The site on the NurA domain-containing protein from Sulfodiicoccus acidiphilus poses a mixed chemical problem. It offers the edge of a β-strand, with backbone groups available for hydrogen bonding, beside a helix and loops where nonpolar side chains lie among many arginines. A binder has to satisfy the backbone, cover the greasy surface and accommodate the charge all at once. The starting design was a 66-residue minibinder. Every structure and outcome described here came from a computer model's picture of the interface, and none was measured at the bench.

Target sequence: MSFAALDGSLHTVKTDEGELSYVVVAIVYGQVDNKGFRLTGLSSVDSMFQGNGEDAMRRMEYAQASLEQVDLVLMDRMLSRDAQLGLPANAIAVVKDFPGRERFLGREVPWMVEDPTTAPRRAFFKLRKSSWIFMTEWTKQLSAGQVFRLLRVMGNEPVPEALGYNYPLFLADKLAKFKRDKFKRTMDFLLTRRQVRYRDFRRIVESARAFGRPNR

Starting binder sequence: DDYRLELKRRIIYADENDDLLEINIYPLRDKDGEEVKVIVVVKDDHGNVKVYVGDPDDPRPLELLR

Here is the predicted structure of the unmutated complex.
């Protein structure tokens, strides 16, 4: 089963024409089955937007997810809150921040508890005693058992910051932040002696597009 | 496969061998829609299925795994 894990990051600056945001969406490609996963590639896309950019980043993540020609899309968004944006039909989401985490105490790990009759389908899971409880939502036509096995496989990577979470999404987050920070450093270097202007910001964004995309 | 019970909750455990134990809880409702009992269906990865009847608020469906 092929997959793409997506995560976005942004950097906002004030210019002479208002706030502008640089938005990047990182994509981690791989293959997964019930026994393991492997990474096959990395990619990213970027753009600039007026204002804070948070809503633009959200929209860009879902737009990119719908373009990916893979069996499975992994996201860190609460799909149920974003249904109006058009959800990919092949998604599994892993959500760190959700209400009601405290109701899941005292269970032998690993486990998953599905909420019934939700659209998209929703469950809560914990893979290790030392890990957090995460929420998952999915649109892909999979059983809860199939989803649980995939989450276990992708959450078993022995990296302390990703243990019991989702390693492809952890990498997508790191790649997105790395690309955002590279843009920020380039902006800071070029503009340290003068006020940031809209056209300078735009020029840096357009330059980043020429060099920032990996060869597919 | 003509069975139309409403799922109340699904709980999935995995053991050290990646064998899954799936516990499906279905409400039994009276004519007024009130949940009076639950059906607990326990499935393993080996095709074994066990079915129990319990009380809606009983936390011990997990104790029926024995």
């Amino acid at each position: 089963m092929s997959f793409a894990a997506l995560d976005g990051s942004l950097h906002t600056v004030k210019t002479d024409e208002g706030e502008l945001s640089y938005v990047v969406v990182a994509i981690v490609y791989g293959q997964v089955d019930n026994k393991g996963f492997r990474l096959t590639g990395l990619s990213s896309v970027d753009s600039m937007f007026q204002g804070n950019g948070e809503d633009a980043m959200r929209r860009m993540e879902y737009a990119q997810a719908s373009l990916e020609q893979v069996d499975l899309v992994l996201m860190d968004r609460m799909l149920s809150r974003d249904a109006q944006l058009g959800l990919p039909a092949n998604a599994i989401a892993v959500v760190k921040d959700f209400p009601g985490r405290e109701r899941f105490l005292g269970r032998e790990v690993p486990w998953m508890v599905e909420d019934p009759t939700t659209a998209p389908r929703r469950a809560f899971f914990k893979l290790r005693k030392s890990s957090w409880i995460f929420m998952t939502e999915w649109t892909k036509q999979l059983s809860a058992g199939q989803v649980f096995r995939l989450l276990r496989v992708m959450g078993n990577e022995p990296v302390p910051e990703a243990l019991g979470y989702n390693y492809p999404l952890f990498l997508a987050d790191k790649l997105a932040k790395f690309k955002r920070d590279k843009f920020k450093r380039t902006m800071d270097f070029l503009l340290t002696r003068r006020q940031v202007r809209y056209r300078d910001f735009r020029r840096i964004v357009e330059s980043a597009r020429a060099f920032g995309r990996p060869n597919r | 496969d003509d069975y139309r019970l409403e799922l109340k909750r699904r709980i999935i455990y995995a053991d050290e061998n990646d064998d899954l134990l799936e516990i499906n809880i279905y409400p039994l409702r009276d004519k007024d829609g009130e949940e009076v009992k639950v059906i607990v269906v326990v499935k393993d990865d080996h095709g074994n299925v066990k079915v129990y009847v319990g009380d809606p608020d009983d936390p011990r469906p997990l104790e029926l795994l024995r």

In the starting model, the binder's first strand paired with the target through backbone hydrogen bonds, from R10 to target E114, I12 to target M112 and A14 to target P110. Its second strand set D18 and L20 against the target helix bearing F148, R149 and R152, and binder D45 reached from a loop to form a salt bridge with R149.

Round 1 tried D18W, which was predicted to boost binding. The aspartate, on the binder's second strand, had formed a salt bridge with target R152. Tryptophan gave that up and instead lay against target P110, L127, F148 and R152, while its backbone hydrogen-bonded to R149. Binder A14 also shifted its packing from R152 to P110. A broad, flat ring can cover nonpolar surface and rest along an arginine side chain, which was probably worth more here than an exposed ion pair. D18W was carried forward.

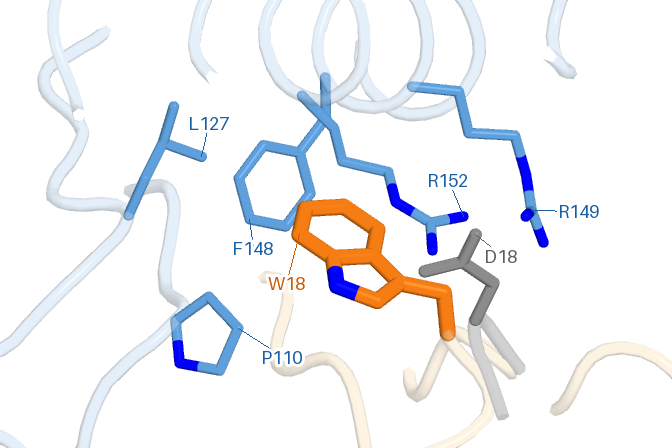
D18W beside target P110, L127, F148, R149 and R152, with the old side chain in gray, the new one in orange and the target's residues in blue. These views use one predicted model apiece and draw its polar contacts as dashes; the text counts only contacts that most of the models share.

In round 2, K8G+R9M made the design far less likely to bind, by the model. Both positions lay on the binder's first strand, where K8 had only grazed target P116 and R9 had rested on V113, near the like charge of R107. The variant could not be placed reliably on the target, leaving no new contacts to read. Glycine can loosen a strand and methionine lacks arginine's polar tip, but this round could not separate the two effects. The pair was dropped.

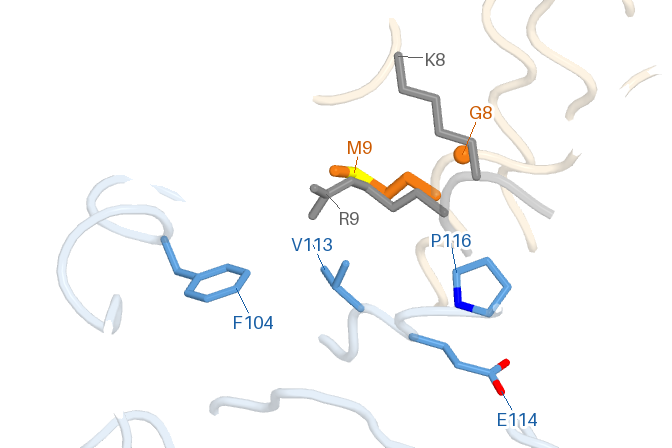
K8G+R9M with target F104, V113, E114 and P116.

With A14V in round 3, predicted affinity fell steeply. Binder A14 had both touched target P110 and made a backbone hydrogen bond to it, at one end of the paired strands. No dependable complex emerged with valine. Although valine generally suits β-strands, its branched side chain may have needed more room than this close approach allowed. Alanine stayed.

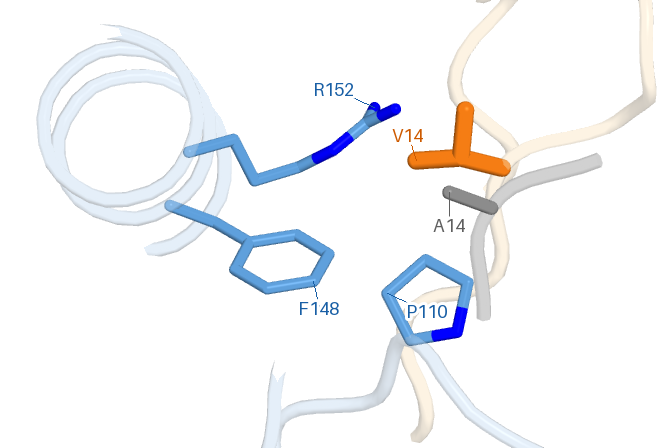
A14V with target P110, F148 and R152.

Round 4 combined R9V+D45P and was predicted to bind much worse. The swaps removed the binder arginine that lay on target V113 and the loop aspartate that paired with target R149, and the model settled on no trustworthy arrangement. Valine has a shorter reach than arginine, while proline cannot form a salt bridge and constrains a loop. Either or both could have been responsible, and neither was kept.

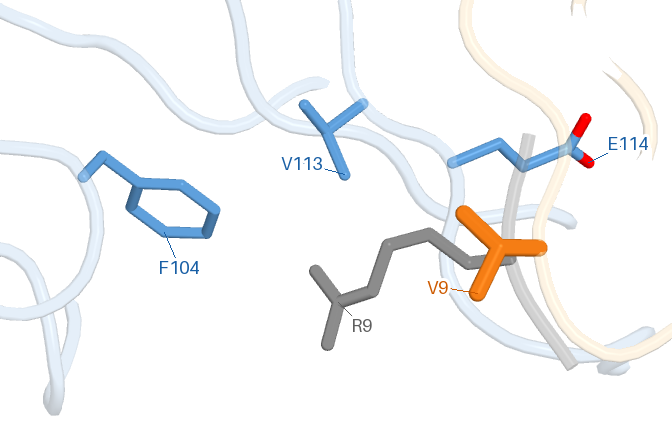
R9V with target F104, V113 and E114, the variant laid onto the earlier design's pose.

R10K, in round 5, was predicted to diminish binding sharply. Binder R10 had engaged target E114 through both a backbone hydrogen bond and a salt bridge, despite the nearby positive charge of target R121. Lysine preserved the charge, yet the binder's position became uncertain. Arginine's flat guanidinium group can meet a carboxylate with a geometry that lysine's amine cannot copy, so shape and reach may have mattered as well as charge. R10 was retained.

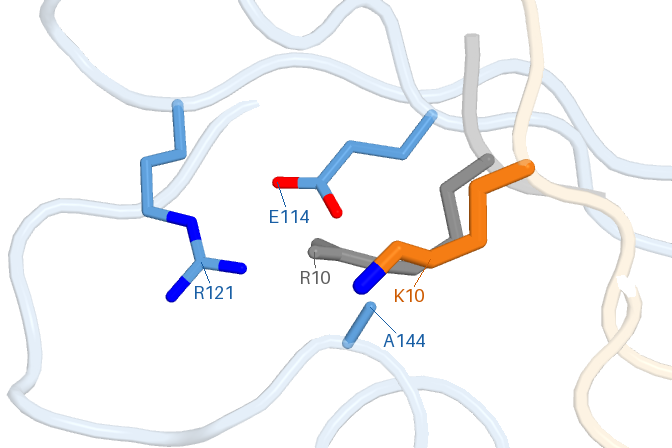
R10K with target E114, R121 and A144.

Round 6 introduced E63Y, and predicted affinity was essentially unchanged. The position lay in the binder's helix, and neither glutamate nor tyrosine made lasting contact with the target. An aromatic ring presumably had little to offer without a surface to cover. The best design so far kept its glutamate.

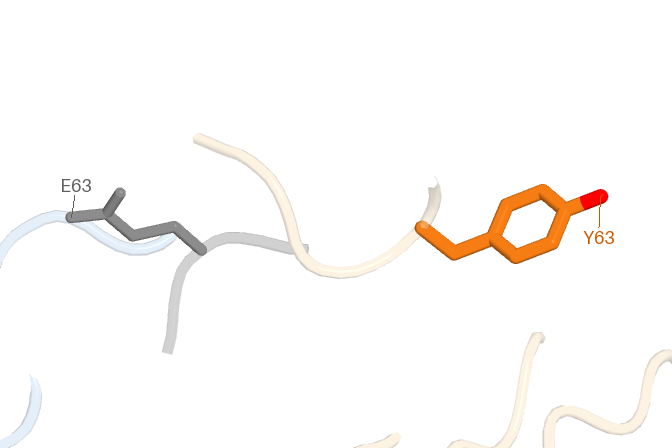
E63Y, with the old binder laid onto the new pose and no target residue close enough to be drawn.

Predicted affinity rose with K8G+P61V in round 7. Binder position 8 only brushed target P116 before and after, and position 61, in the binder's helix, stayed clear of the target. The one contact gained was binder L7 against P116, a touch also seen in the starting design. These contacts did little to explain the improvement, and neither swap could be credited alone. Both were carried forward. That K8G was tolerated here cast suspicion on R9M in round 2, although its different partner left room for doubt.

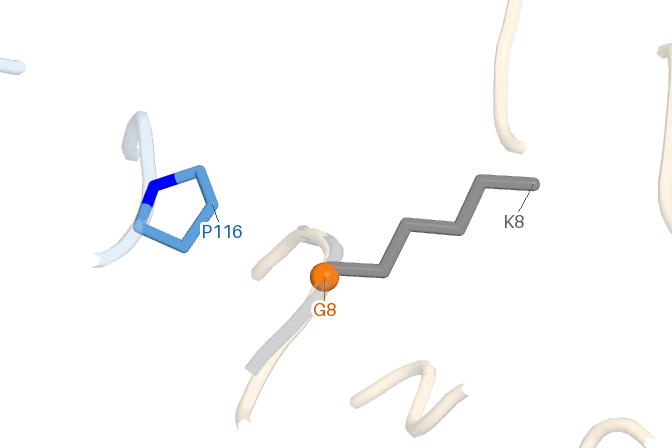
K8G with target P116.

Round 8 tested L7M+I12Y, and the model judged binding far less likely. Binder L7 had leaned on target P116, while I12, in the middle of the paired strand, hydrogen-bonded to the backbone of M112 and fitted against A144 and F148. The variant had no credible docked position. A long, hydroxyl-tipped ring could plausibly have crowded the space between the target's strand and helix, but a contribution from L7M could not be excluded. Both swaps were discarded.

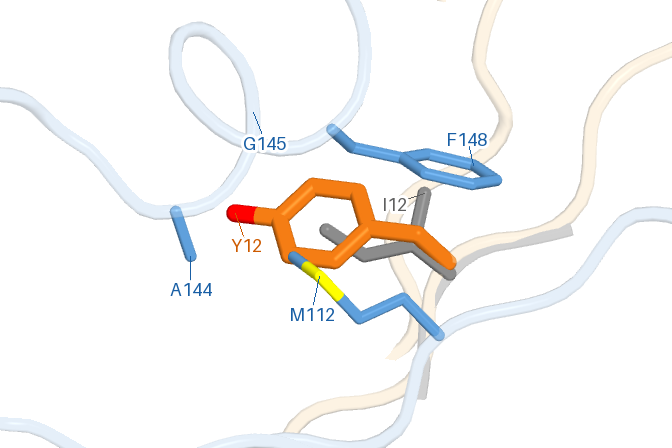
I12Y with target M112, A144, G145 and F148.

R4T left predicted binding about where it was in round 9. Neither side chain, near the beginning of the binder's first strand, held on to the target. Binder L7 lost its contact with target P116 at no evident cost, suggesting that this touch was peripheral. The swap was not adopted.

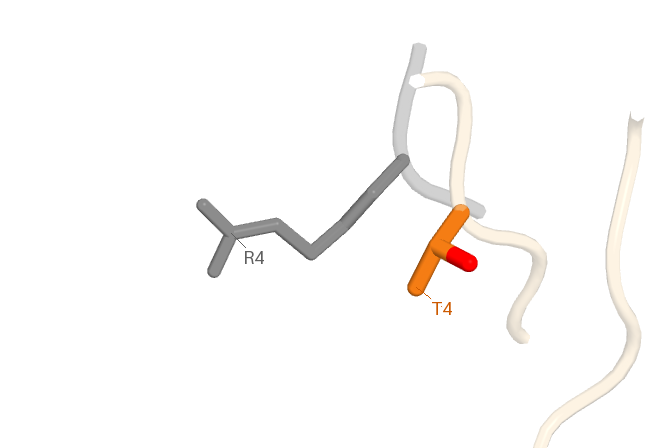
R4T, with no target residue close enough to be drawn.

In round 10, W18L caused a large decrease in predicted affinity. Leucine kept the backbone hydrogen bond to target R149 but none of tryptophan's packing against P110, L127, F148 and R152. The changes spread to the binder's first strand, where Y13 lost a hydrogen bond to target R107, and A14 lost its backbone bond to P110 and came to touch R152. Being hydrophobic was apparently not enough at position 18 without the breadth of the ring. Tryptophan remained.

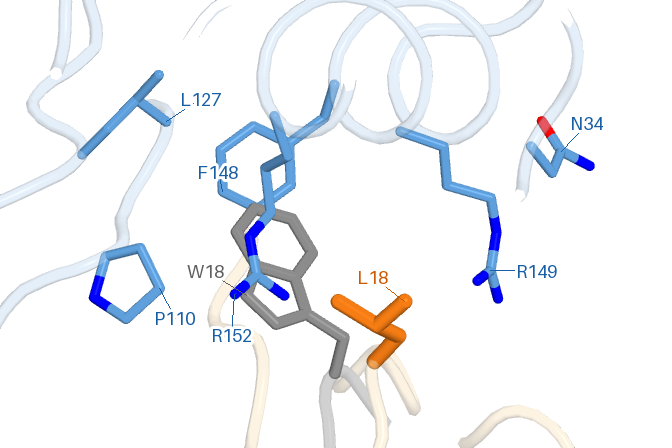
W18L with target N34, P110, L127, F148, R149 and R152.

The design carrying A14Y, in round 11, was predicted to bind far worse. Alanine's close contact and backbone bond with target P110 gave way to a complex too uncertain to interpret. As with valine, the likely trouble was bulk at a spot where the two backbones had to approach, with binder W18 already occupying the neighboring surface. The swap was rejected.

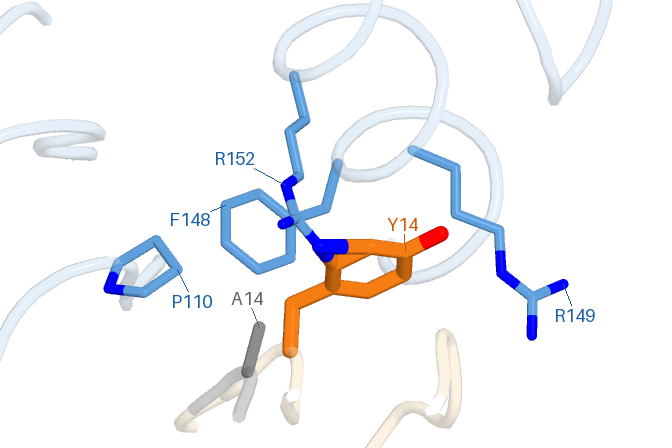
A14Y with target P110, F148, R149 and R152.

Round 12 brought P27A, and predicted affinity increased. Neither proline nor alanine at this position on the binder's second strand made a persistent target contact, but binder R9 gained a salt bridge with target D115. Proline lacks a backbone NH and fits poorly within many strands, so replacing it may have let the binder's sheet settle into a more suitable shape. That indirect route was only an inference. P27A joined the best design so far.

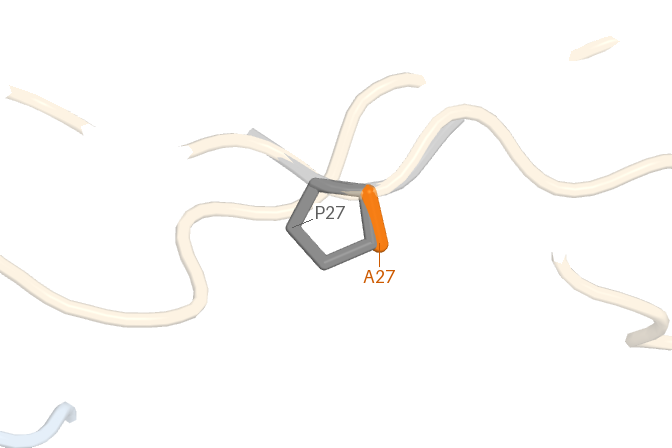
P27A, with no target residue close enough to be drawn.

W18G was predicted to diminish binding in round 13. The backbone hydrogen bond to target R149 survived, but the packing on P110, L127, F148 and R152 disappeared with the ring, and binder A14 traded side-chain contact with P110 for R152. This again pointed to the value of covering that patch. The penalty was milder than leucine's, perhaps because A14 kept its backbone bond, though the two swaps were made in different backgrounds. W18 was kept.

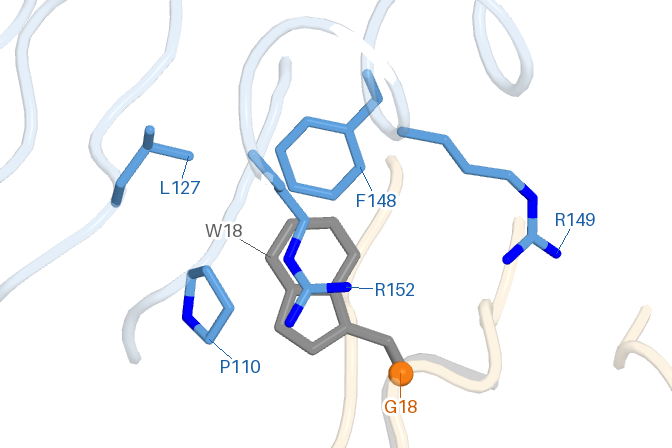
W18G with target P110, L127, F148, R149 and R152.

After R9K in round 14, the design was less likely to bind, by the model. Binder R9 had lain across target V113 and reached D115, while sitting near the positive R103 and R107. Lysine still rested on V113 and was no longer close to R103, but it did not make the salt bridge. Reaching the aspartate seemed to matter more than easing the repulsion, and arginine stayed.

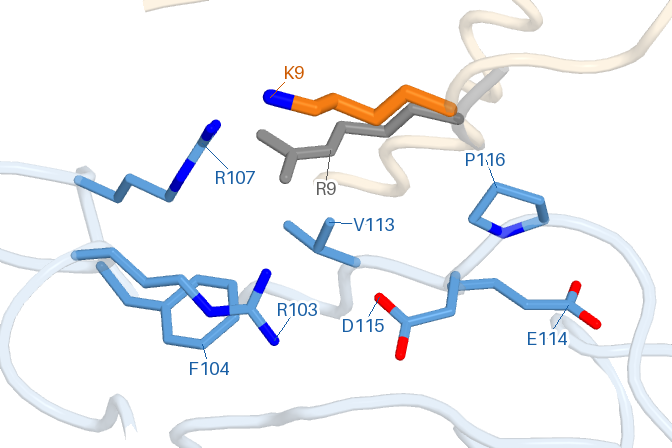
R9K with target R103, F104, R107, V113, E114, D115 and P116.

Predicted affinity dropped heavily with I12Q in round 15. Binder I12 had nestled among target M112, A144 and F148 while its backbone paired with M112. With glutamine, the model found no convincing placement. A polar amide would be costly to bury in this nonpolar space, and glutamine favors strands less than isoleucine does. Together with the less clear-cut tyrosine result, this suggested a need for a compact hydrophobic side chain. I12 was retained.

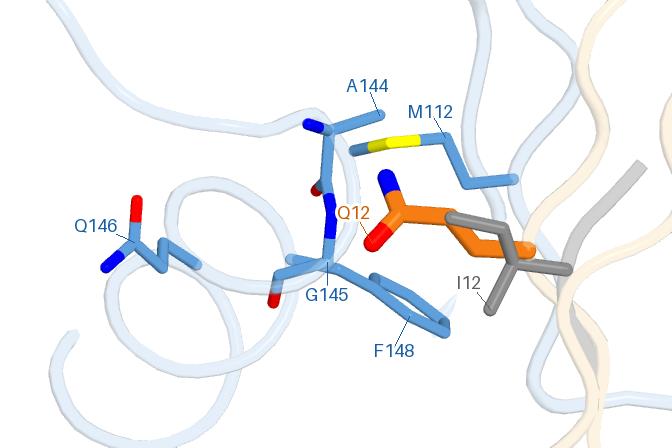
I12Q with target M112, A144, G145, Q146 and F148, the variant laid onto the earlier design's pose.

Round 16 made the swap L20N, which was predicted to bind much worse. From the binder's second strand, leucine had covered target G145, F148 and R149. Asparagine replaced that packing with a hydrogen bond to the backbone of G145. Binder W18 also slipped off P110 and L127, and A14 moved from P110 toward R152. Glycine leaves a shallow hollow on a helix, and leucine probably both filled it and steadied its neighbors, which the new polar bond could not make up for. Leucine stayed in place.

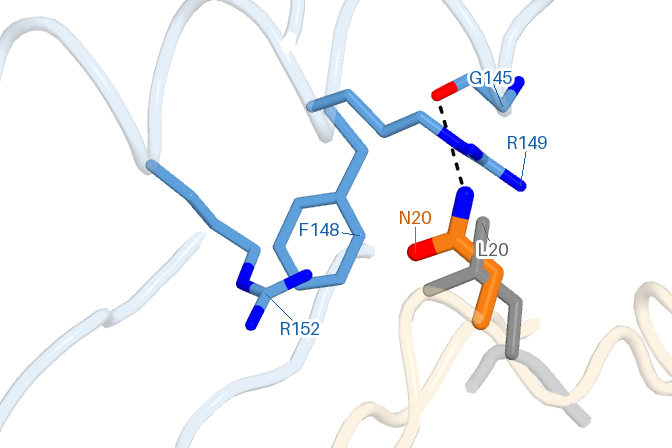
L20N with target G145, F148, R149 and R152.

R9A, in round 17, sent predicted affinity down a long way. Alanine lost both the packing on target V113 and the salt bridge with D115, and merely skimmed E114 and P116. Binder R66 also lost its hydrogen bond to the backbone of target L105. Since lysine had kept the V113 contact and cost less, arginine's long nonpolar stem and its charged tip each appeared to contribute. The swap was set aside.

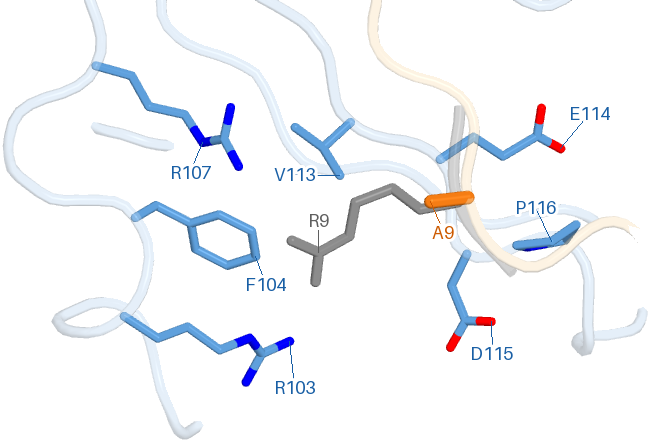
R9A with target R103, F104, R107, V113, E114, D115 and P116.

In round 18, A14N was predicted to diminish binding severely. Where binder A14 had fitted against target P110 and bonded to its backbone, asparagine yielded no reliable complex. Branched, aromatic and polar replacements had now fared alike, and all were larger than alanine, making lack of space the simplest shared explanation. A14 was kept.

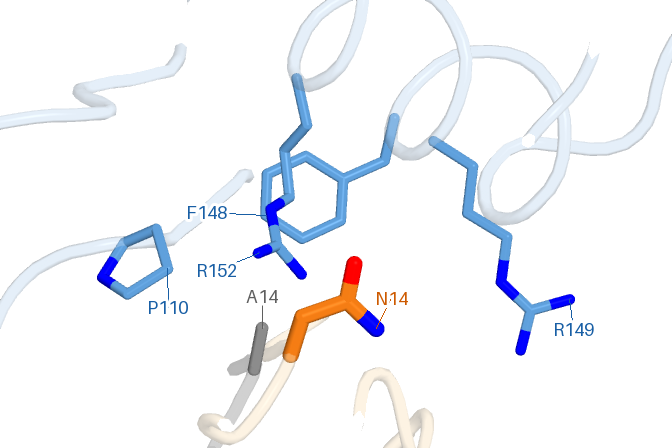
A14N with target P110, F148, R149 and R152.

The best design overall carried K8G+D18W+P27A+P61V. It was predicted to bind far better than the starting design, and its interface was modelled with confidence. Of the retained swaps, only D18W placed a new side chain firmly against the target.

Final binder sequence: DDYRLELGRRIIYADENWDLLEINIYALRDKDGEEVKVIVVVKDDHGNVKVYVGDPDDPRVLELLR

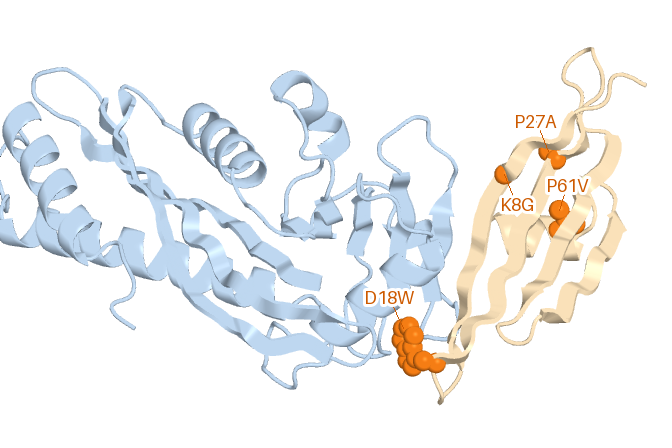
The whole final complex, with the target in pale blue, the binder in pale orange and the side chains that differ from the start as orange spheres.

For this target, the predictions favored a binder strand paired with the backbone of target P110, M112 and E114. Along it, they preferred arginine at binder position 9 to span V113 and reach D115, arginine at 10 to meet E114, a compact hydrophobe such as isoleucine at 12, and a side chain as small as alanine at 14. Against the target helix, they favored tryptophan at 18 over P110, L127, F148 and R152, and leucine at 20 over G145. Binder I11 on target V113, Y13 on W111, D45 paired with R149, and L64 and R66 near R103, L105 and R107 completed the modelled interface, though none was tested alone. Away from the target, alanine was preferred to proline at 27, and G8 with V61 was favored as a pair. The predictions argued against lysine as a stand-in for either interface arginine at 9 or 10, polar amides at 12 or 20, added bulk at 14 and loss of the broad ring at 18.